# Nanobody substitutions against the tellurite resistance protein TerB

Target, TerB from Stackebrandtia albiflava (possibly a single domain): MIDLPLTRALVELVLFIDQSDEEVVDPDAAANCMHSLAGGFDRLDGQQRVEIAELLRVVASEQRDASSRRRVNDLVHELGLSA

Starting nanobody (VHH): QVQLVESGGGPVEAGGSLRLSCAASGRNPDIQYMAWFRQAPGKEREFLSVLRLLSDTTSIADSVKGRFTMSRDPAKITVYLQMNGLKPEDTAVYYCAAASFLLRFVIGRPSAYRDWGQGTQVTVSS

Predicted complex (target, then binder):
């Protein structure tokens, strides 16, 4: 079962990379890493997708600034979880 | 399985205009971003513009800002590139690309986009 602490850790890594620049993270490596992440989510079944989507929305509500909150909510759509 | 089909390319005289179209076909519920790139002979693919479908926000490369405008049809997953004031150096194959997930600092990288069209040739004569 995917839980809230694990989802928070994932979001922290995604936000770190998203807020980076090419001096910190190679752009092509970052793009490939995110494709691998998305590919992992494509393997989830329907119930798992509902569970992760809800956890991501909870983590979004925990973000202190509006831009991070919006970015995490956007992940629900970008990872194909919004249905 | 997303298929992207570009159209609207062709020959045009310098100073002229063209509007390119890219239509997404098949099942594509996960497309969130559509972009235009071009590749001139002997050069690497160059980022031109990207549009986020959910918000209609766009980003345009400085090299074409003021001359090229990206837009979309709100009724379907089709995007356009309006190209004005065309120059011989705009001669290239123009590609449409799509992604579901896109980091801000990688929008100009071809590797950030999973789906690509076959391209449409634009030839600007002087």
């Amino acid at each position: 079962m995917i839980d809230l602490p694990l989802t928070r850790a994932l979001v922290e890594l995604v936000l770190f990379i998203d807020q980076s620049d090419e001096e910190v993270v190679d752009p092509d490596a970052a793009a490939n890493c995110m494709h691998s992440l998305a590919g992992g989510f494509d393997r989830l079944d329907g119930q798992q997708r509902v569970e992760i989507a809800e956890l991501l929305r909870v983590v979004a509500s925990e973000q202190r600034d509006a831009s991070s909150r919006r970015r995490v909510n956007d992940l629900v759509h970008e990872l194909g979880l919004s249905a | 399985q997303v298929q992207l089909v570009e159209s609207g390319g062709g020959p045009v005289e310098a100073g002229g205009s063209l509007r390119l179209s890219c239509a997404a076909s098949g099942r594509n519920p996960d497309i969130q971003y559509m972009a235009w790139f071009r590749q001139a002979p002997g050069k690497e693919r160059e980022f031109l513009s990207v549009l986020r479908l959910l918000s209609d926000t766009t980003s345009i490369a400085d090299s074409v800002k003021g001359r090229f405008t990206m837009s979309r049809d709100p009724a379907k997953i089709t995007v356009y590139l309006q190209m004005n004031g065309l120059k011989p150096e705009d001669t290239a194959v123009y590609y449409c690309a799509a992604a579901s997930f896109l980091l801000r600092f990688v929008i100009g990288r071809p590797s950030a986009y999973r789906d690509w069209g076959q391209g449409t040739q634009v030839t600007v004569s002087s």

The target site is mostly helical and includes Ile17, Asp18, Pro27, Asp28, Ala30, Met34, His35, Arg71, Asp74, His77 and Glu78, with a loop around Ser20 to Glu22. The binder's CDR3 covers most of it, while CDR1 and CDR2 meet the stretch from Asp74 to Glu78. Numbering runs sequentially along each chain and follows no antibody scheme.

All structures and binding outcomes here are computed, not measured. Each candidate is built on the best design so far and compared with it.

## 1. Ala99Asp

The binder's Ala99, in CDR3, has no stable contact with the target. The Ala99Asp variant is predicted to gain affinity and is carried forward.

Asp99 hydrogen-bonds to the target's His35, which loses its backbone bond with the binder's Ser111. Next door, Ser100 gains a hydrogen bond to the backbone of target Glu78. The carboxylate probably helps by giving the histidine a polar partner that a methyl group cannot supply.

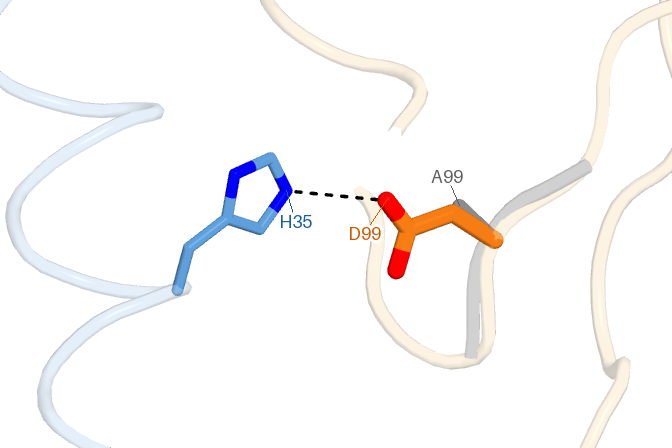
Ala99Asp beside target His35, with the old side chain in gray, the new one in orange and the target in blue. The close-ups each come from a single predicted structure, whose polar contacts are dashed; the text counts only contacts that most of the models share.

## 2. Leu102Asn

Leu102, in CDR3, only grazes the target's Arg71 and Glu78. For Leu102Asn, predicted binding is much lower, and the candidate is dropped.

The variant cannot be placed reliably on the target. Such light contacts do not explain so large a loss, though leucine may help shape the loop.

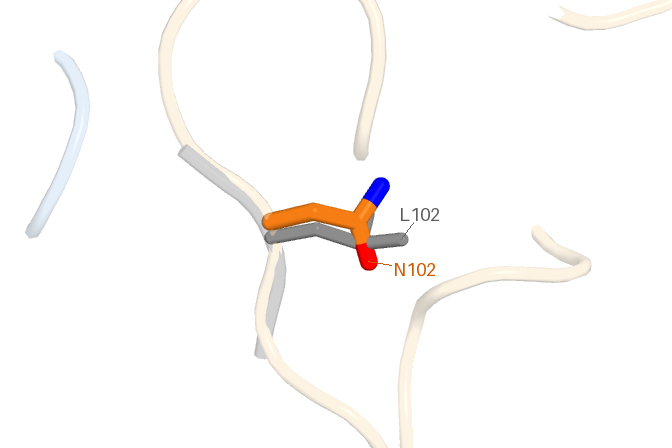
Leu102Asn, with no target residue near enough to draw.

## 3. Leu103Trp

Leu103, in CDR3, nestles among the target's Ile17, Asp18, Ala30 and Met34. The prediction for Leu103Trp is strongly unfavorable, so leucine stays.

The modelled binding arrangement becomes uncertain. This largely nonpolar hollow seems to fit leucine and may lack room for an indole.

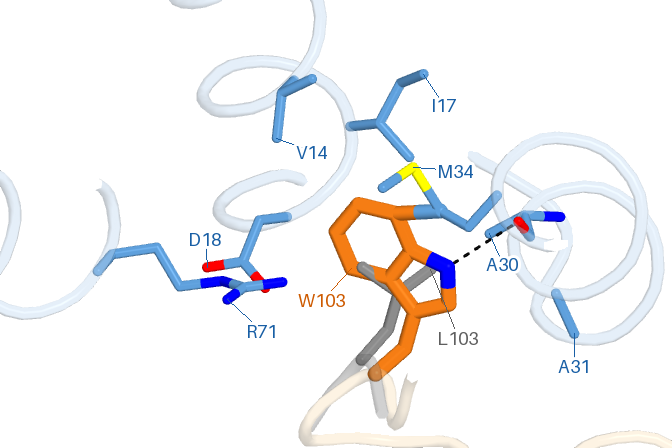
Leu103Trp with target Val14, Ile17, Asp18, Ala30, Ala31, Met34 and Arg71.

## 4. Phe105Lys

Phe105, in CDR3, lies across the target's Ser20, Asp21, Glu22, Pro27 and Ala30. The Phe105Lys variant loses a great deal of predicted affinity and is set aside.

Lysine hydrogen-bonds to the backbone of target Ile17 and Ser20, but forms no salt bridge with the nearby acids. Those bonds apparently cannot replace the broad packing of a ring.

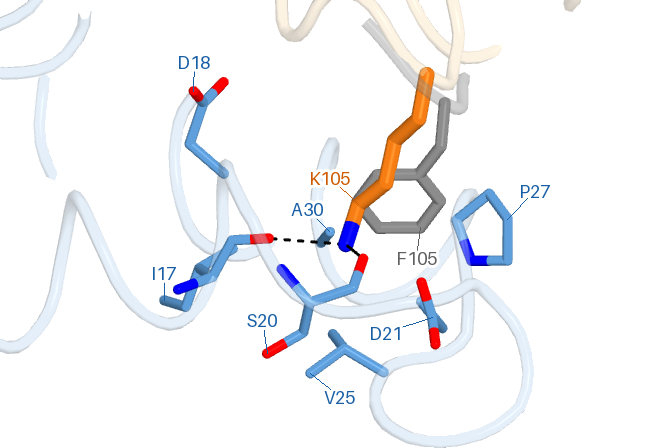
Phe105Lys with target Ile17, Asp18, Ser20, Asp21, Val25, Pro27 and Ala30.

## 5. Phe101Trp

Phe101, in CDR3, rests against the target's Met34, Leu75 and Glu78. For Phe101Trp, computed binding is lower, and phenylalanine is retained.

Tryptophan keeps those contacts and also reaches target Val14 and Leu37. The added reach brings no benefit, perhaps because the larger ring is awkward to seat between the helices.

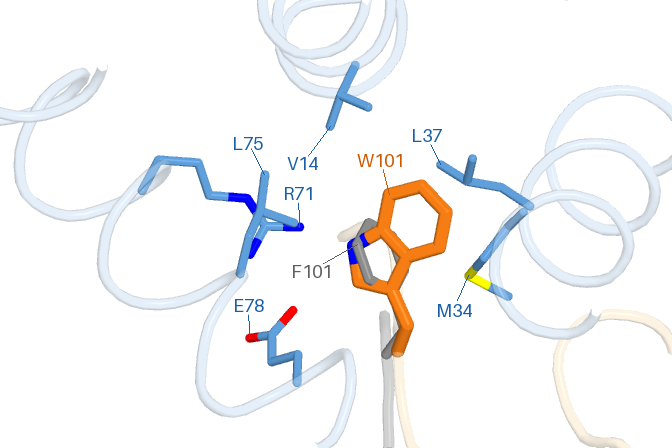
Phe101Trp with target Val14, Met34, Leu37, Arg71, Leu75 and Glu78.

## 6. Asp99Ser/Ser100Ile

In CDR3, Asp99 hydrogen-bonds to the target's His35, and Ser100 to the backbone of its Glu78. Asp99Ser/Ser100Ile is predicted to be strongly unfavorable and is discarded.

Ser99 only brushes target His35, and Ile100 only brushes Ala38 and Glu78. The binder's Ser111 regains its backbone bond to His35. Losing the hydrogen bonds at 99 and 100 is the likely cost, but this candidate cannot separate their shares.

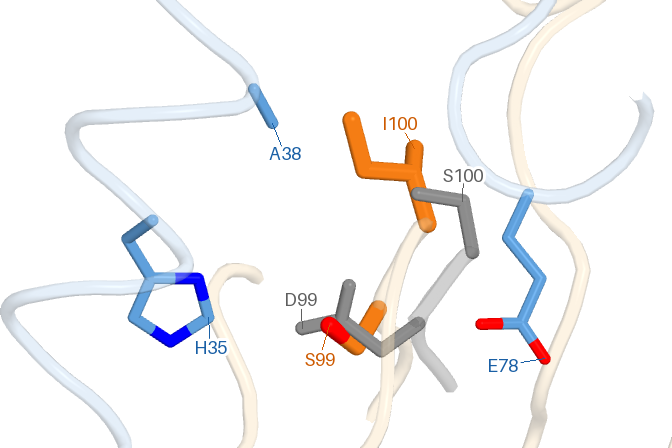
Asp99Ser/Ser100Ile with target His35, Ala38 and Glu78.

## 7. Ser100Ala

This substitution removes just the hydroxyl of Ser100, the residue bonded to the backbone of target Glu78. The Ser100Ala variant loses predicted affinity, so serine stays.

Alanine makes only faint contact with that glutamate. With size little changed, the missing hydrogen bond is the simplest explanation.

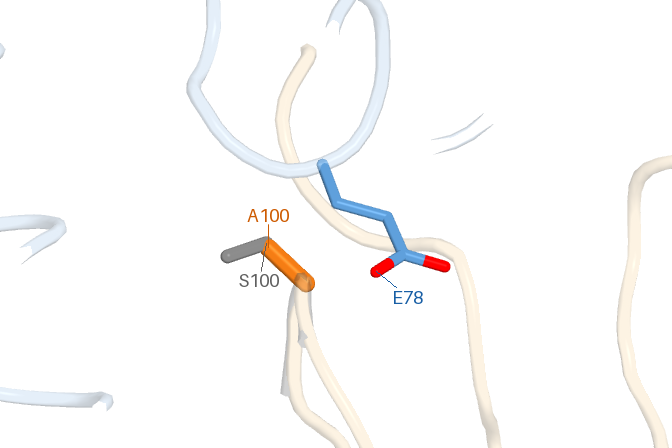
Ser100Ala beside target Glu78.

## 8. Phe101Ser/Leu102Pro

Phe101 contacts the target's Met34, Leu75 and Glu78, while Leu102 skims its Arg71 and Glu78. For Phe101Ser/Leu102Pro, modelled binding is far lower, and neither substitution is kept.

No dependable binding geometry emerges. Serine gives up nonpolar surface, and proline restricts the backbone and removes its amide hydrogen. Either or both could be responsible.

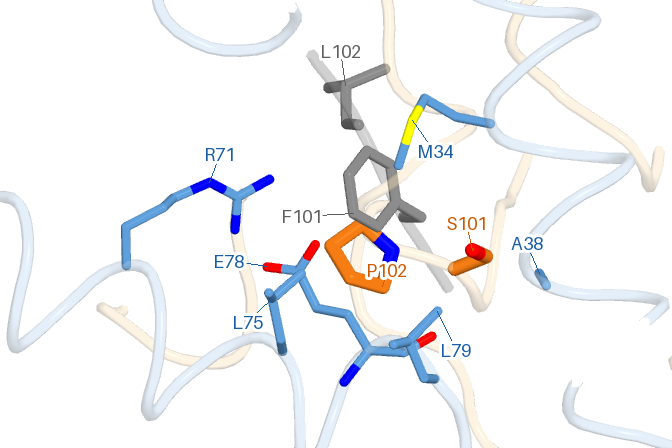
Phe101Ser/Leu102Pro laid onto the earlier design's pose, with target Met34, Ala38, Arg71, Leu75, Glu78 and Leu79.

## 9. Val106Ile

Val106, in CDR3, leans on the target's Pro27. Val106Ile has essentially no predicted effect, and valine remains.

Isoleucine keeps the proline contact and extends to target Ala31. The spot seems to accept either branched side chain without rewarding the extra carbon.

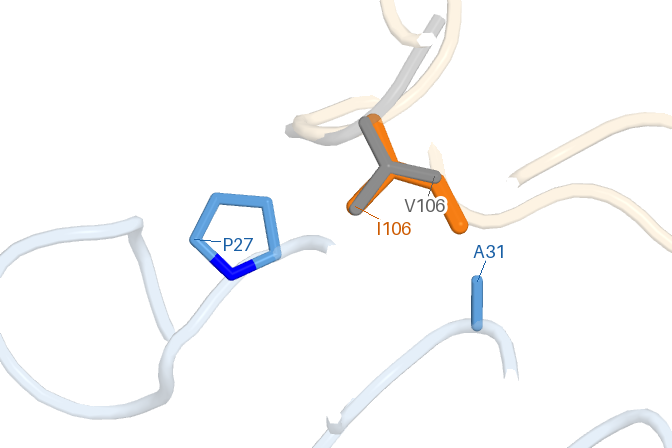
Val106Ile with target Pro27 and Ala31.

## 10. Leu102Phe/Ser111Glu

In CDR3, Leu102 lightly touches the target's Arg71 and Glu78, and Ser111 hydrogen-bonds to its Asp28. The Leu102Phe/Ser111Glu variant is predicted to lose much of its affinity and is dropped.

Its placement on the target is unreliable. Glutamate would put a negative charge beside target Asp28, and phenylalanine might disturb the loop, but the effects cannot be told apart.

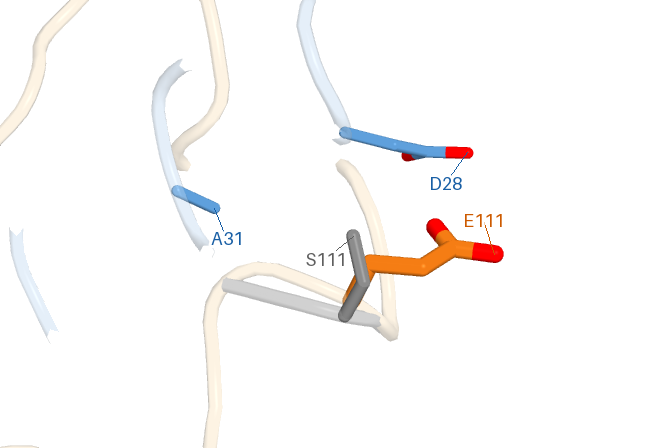
Ser111Glu with target Asp28 and Ala31.

## 11. Arg114Trp

Arg114, late in CDR3, lies against the target's His35. For Arg114Trp, predicted binding is lower, so arginine is retained.

Tryptophan lies against the same histidine, and the contacts do not explain the decline. Arginine's charge or flexibility may matter.

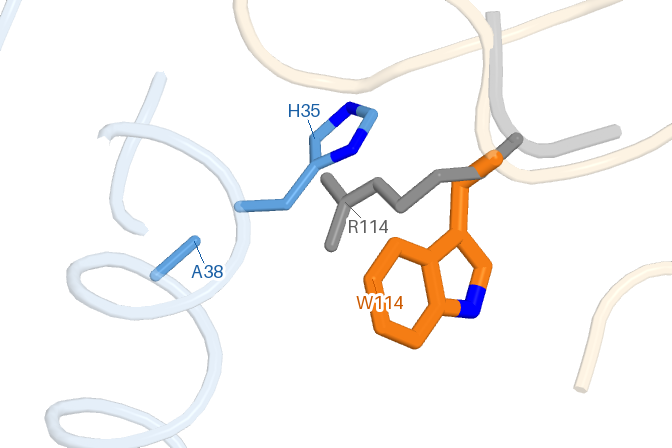
Arg114Trp with target His35 and Ala38.

## 12. Phe101Tyr

This substitution adds a hydroxyl to Phe101, the ring against target Met34, Leu75 and Glu78. Phe101Tyr is computed to be unfavorable and is not adopted.

Tyrosine preserves that packing, adds contact with target Arg71 and hydrogen-bonds to both Asp18 and Arg71. The new bonds may not repay the cost of burying polar groups. As with tryptophan, a side chain longer than phenylalanine may simply fit less well.

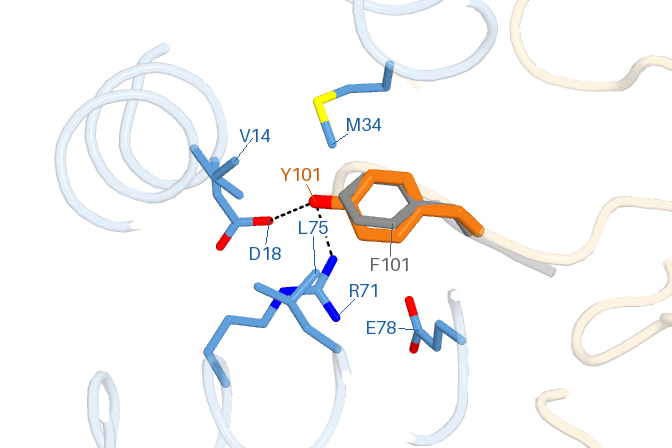
Phe101Tyr with target Val14, Asp18, Met34, Arg71, Leu75 and Glu78.

## 13. Pro29Phe/Phe101Leu

Pro29, in CDR1, has no lasting target contact, while Phe101 meets the target's Met34, Leu75 and Glu78. The Pro29Phe/Phe101Leu variant gains predicted affinity and becomes the best design so far.

Leu101 contacts target Met34, Glu78 and Leu79, and Phe29 makes no stable contact. A compact nonpolar residue at 101 may fit better, consistent with the tryptophan and tyrosine results. However, replacing proline could also reshape CDR1, so neither substitution can take the credit alone.

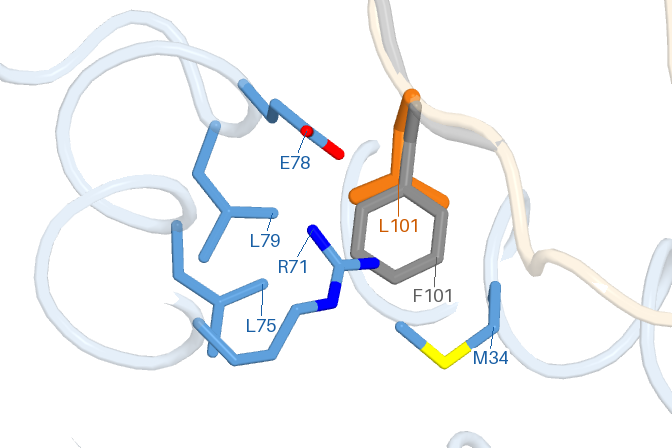
Phe101Leu with target Met34, Arg71, Leu75, Glu78 and Leu79.

## 14. Asp30Asn

The binder's Asp30, in CDR1, has no persistent contact with the target. For Asp30Asn, predicted binding is higher, and the substitution is carried forward.

Asn30 hydrogen-bonds to the backbone of target His77 and Glu78, and the binder's Gln32 settles against both. The binder's Leu102 loses a backbone bond to target Arg71. Unlike a carboxylate, an amide can donate hydrogen bonds to carbonyls at the end of a helix, and removing a negative charge near this acidic stretch probably helps too.

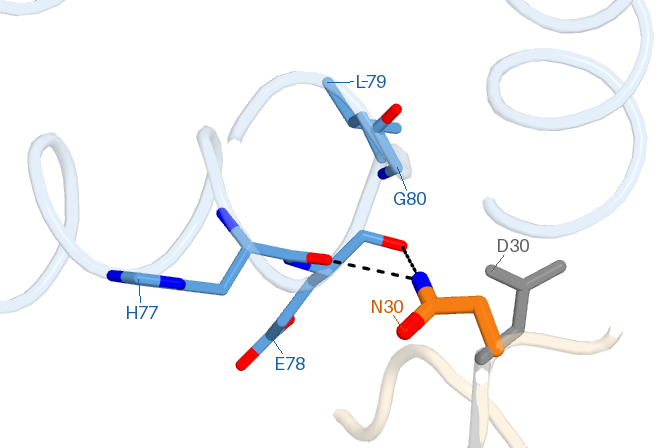
Asp30Asn with target His77, Glu78, Leu79 and Gly80.

## 15. Leu102Asn

This substitution returns in the updated design, where Leu102 still only grazes target Arg71 and Glu78. The prediction for Leu102Asn is again strongly unfavorable, and leucine stays.

This time Asn102 forms backbone hydrogen bonds with both target residues, and the binder's Leu103 reaches target Ala31 and His35. Meanwhile the binder's Gln32 and Tyr33 lose their hold on target Glu78. The interface appears to shift at CDR1's expense, supporting the idea that leucine helps position the loops.

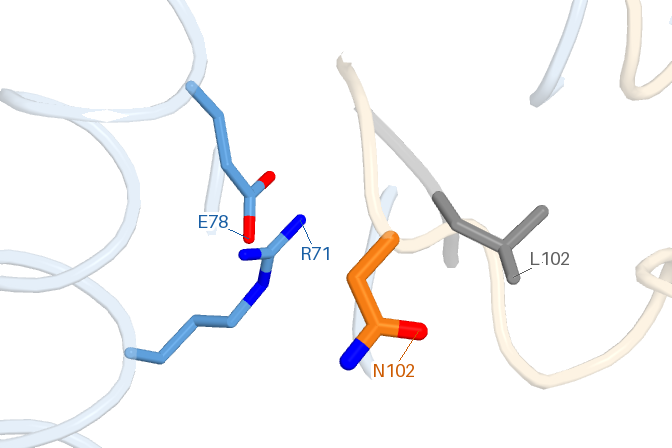
Leu102Asn with target Arg71 and Glu78.

## 16. Ser100Gly

The binder's Ser100 still hydrogen-bonds to the backbone of target Glu78. The Ser100Gly variant shows a large predicted loss of affinity and is discarded.

Glycine scarcely reaches that glutamate, and a new salt bridge to it from the binder's Arg52 does not compensate. Like alanine and isoleucine, glycine lacks the hydroxyl, and it may also loosen CDR3.

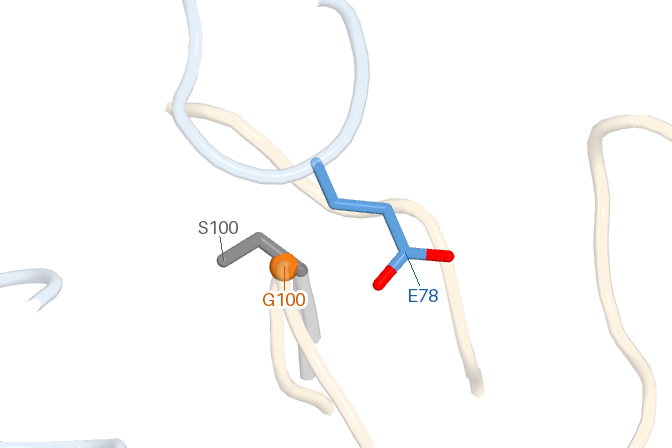
Ser100Gly beside target Glu78.

## 17. Tyr113Phe

Tyr113, in CDR3, makes only glancing contact with the target's His35. For Tyr113Phe, computed binding holds steady, and tyrosine is kept.

Phenylalanine touches the histidine just as lightly, while the binder's Leu101 gains contact with it. The hydroxyl seems to contribute little.

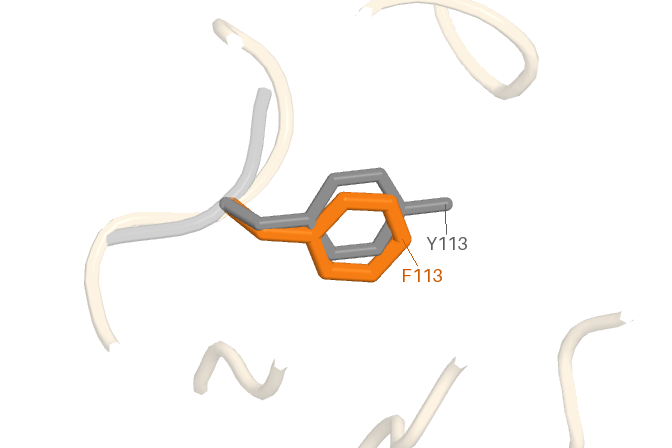
Tyr113Phe, with no target residue within drawing range.

## 18. Tyr33Arg

Tyr33, in CDR1, both lies against the target's Glu78 and hydrogen-bonds to it. Tyr33Arg is predicted to be strongly unfavorable and is dropped.

Despite its complementary charge, arginine finds no stable target partner. The binder's Gln32 leaves target His77 and Glu78, and its Arg52 loses the salt bridge to target Asp74, although Leu102 and Leu103 in CDR3 pick up contacts. Tyrosine's ring and hydroxyl probably help hold this side of the interface in place.

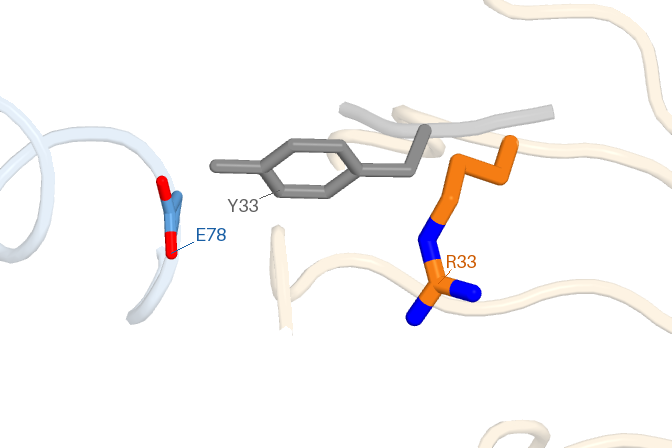
Tyr33Arg beside target Glu78.

## 19. Arg52Trp/Gly108Thr

Arg52, in CDR2, forms a salt bridge with the target's Asp74, while Gly108, in CDR3, has no regular target contact. The Arg52Trp/Gly108Thr variant loses predicted affinity and is not kept.

Neither new residue holds a contact with the target. The lost salt bridge is a plausible cause, but threonine could also strain the loop where glycine sat.

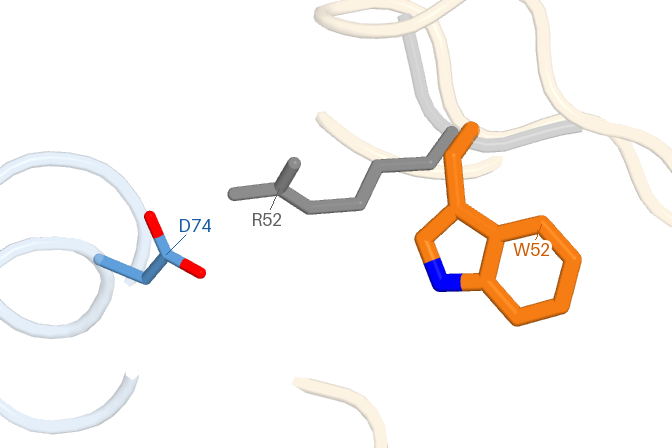
Arg52Trp beside target Asp74.

## The final design

The best design overall is candidate 14, carrying Pro29Phe/Asp30Asn/Ala99Asp/Phe101Leu. Its interface is modelled with confidence, and its predicted binding is far better than that of the starting nanobody.

Final sequence: QVQLVESGGGPVEAGGSLRLSCAASGRNFNIQYMAWFRQAPGKEREFLSVLRLLSDTTSIADSVKGRFTMSRDPAKITVYLQMNGLKPEDTAVYYCAADSLLLRFVIGRPSAYRDWGQGTQVTVSS

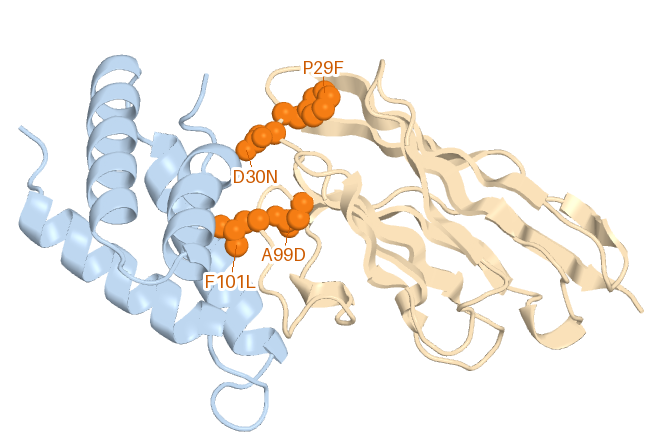
The final complex, with the target in pale blue, the binder in pale orange and the side chains that differ from the start as orange spheres.

## What this target wants from a binder

The predictions favor a nonpolar CDR3 core of moderate size. Leu103 fits among the target's Ile17, Ala30 and Met34, and Phe105 covers its Ser20 to Glu22 loop and Pro27. Position 101, against target Met34, does best with leucine, though that was tested only alongside Pro29Phe. Leu102 is worth keeping despite its sparse contacts.

Around this core, the predictions favor precisely placed polar groups: Asp99 for target His35, Asn30 and Ser100 for the target backbone at His77 and Glu78, and Tyr33 for Glu78 itself. Arg52 pairs with target Asp74, and Arg109 and Ser111 with target Asp28, although none of these was changed alone. Position 114 prefers arginine to tryptophan, while isoleucine at 106 and phenylalanine at 113 are tolerated.

The predictions argue against larger rings at 101 and 103, asparagine at 102 and losing the hydroxyl at 100. They also argue against trading the aromatic residues at 33 and 105 for positive charges, even though the neighboring target surface is acidic.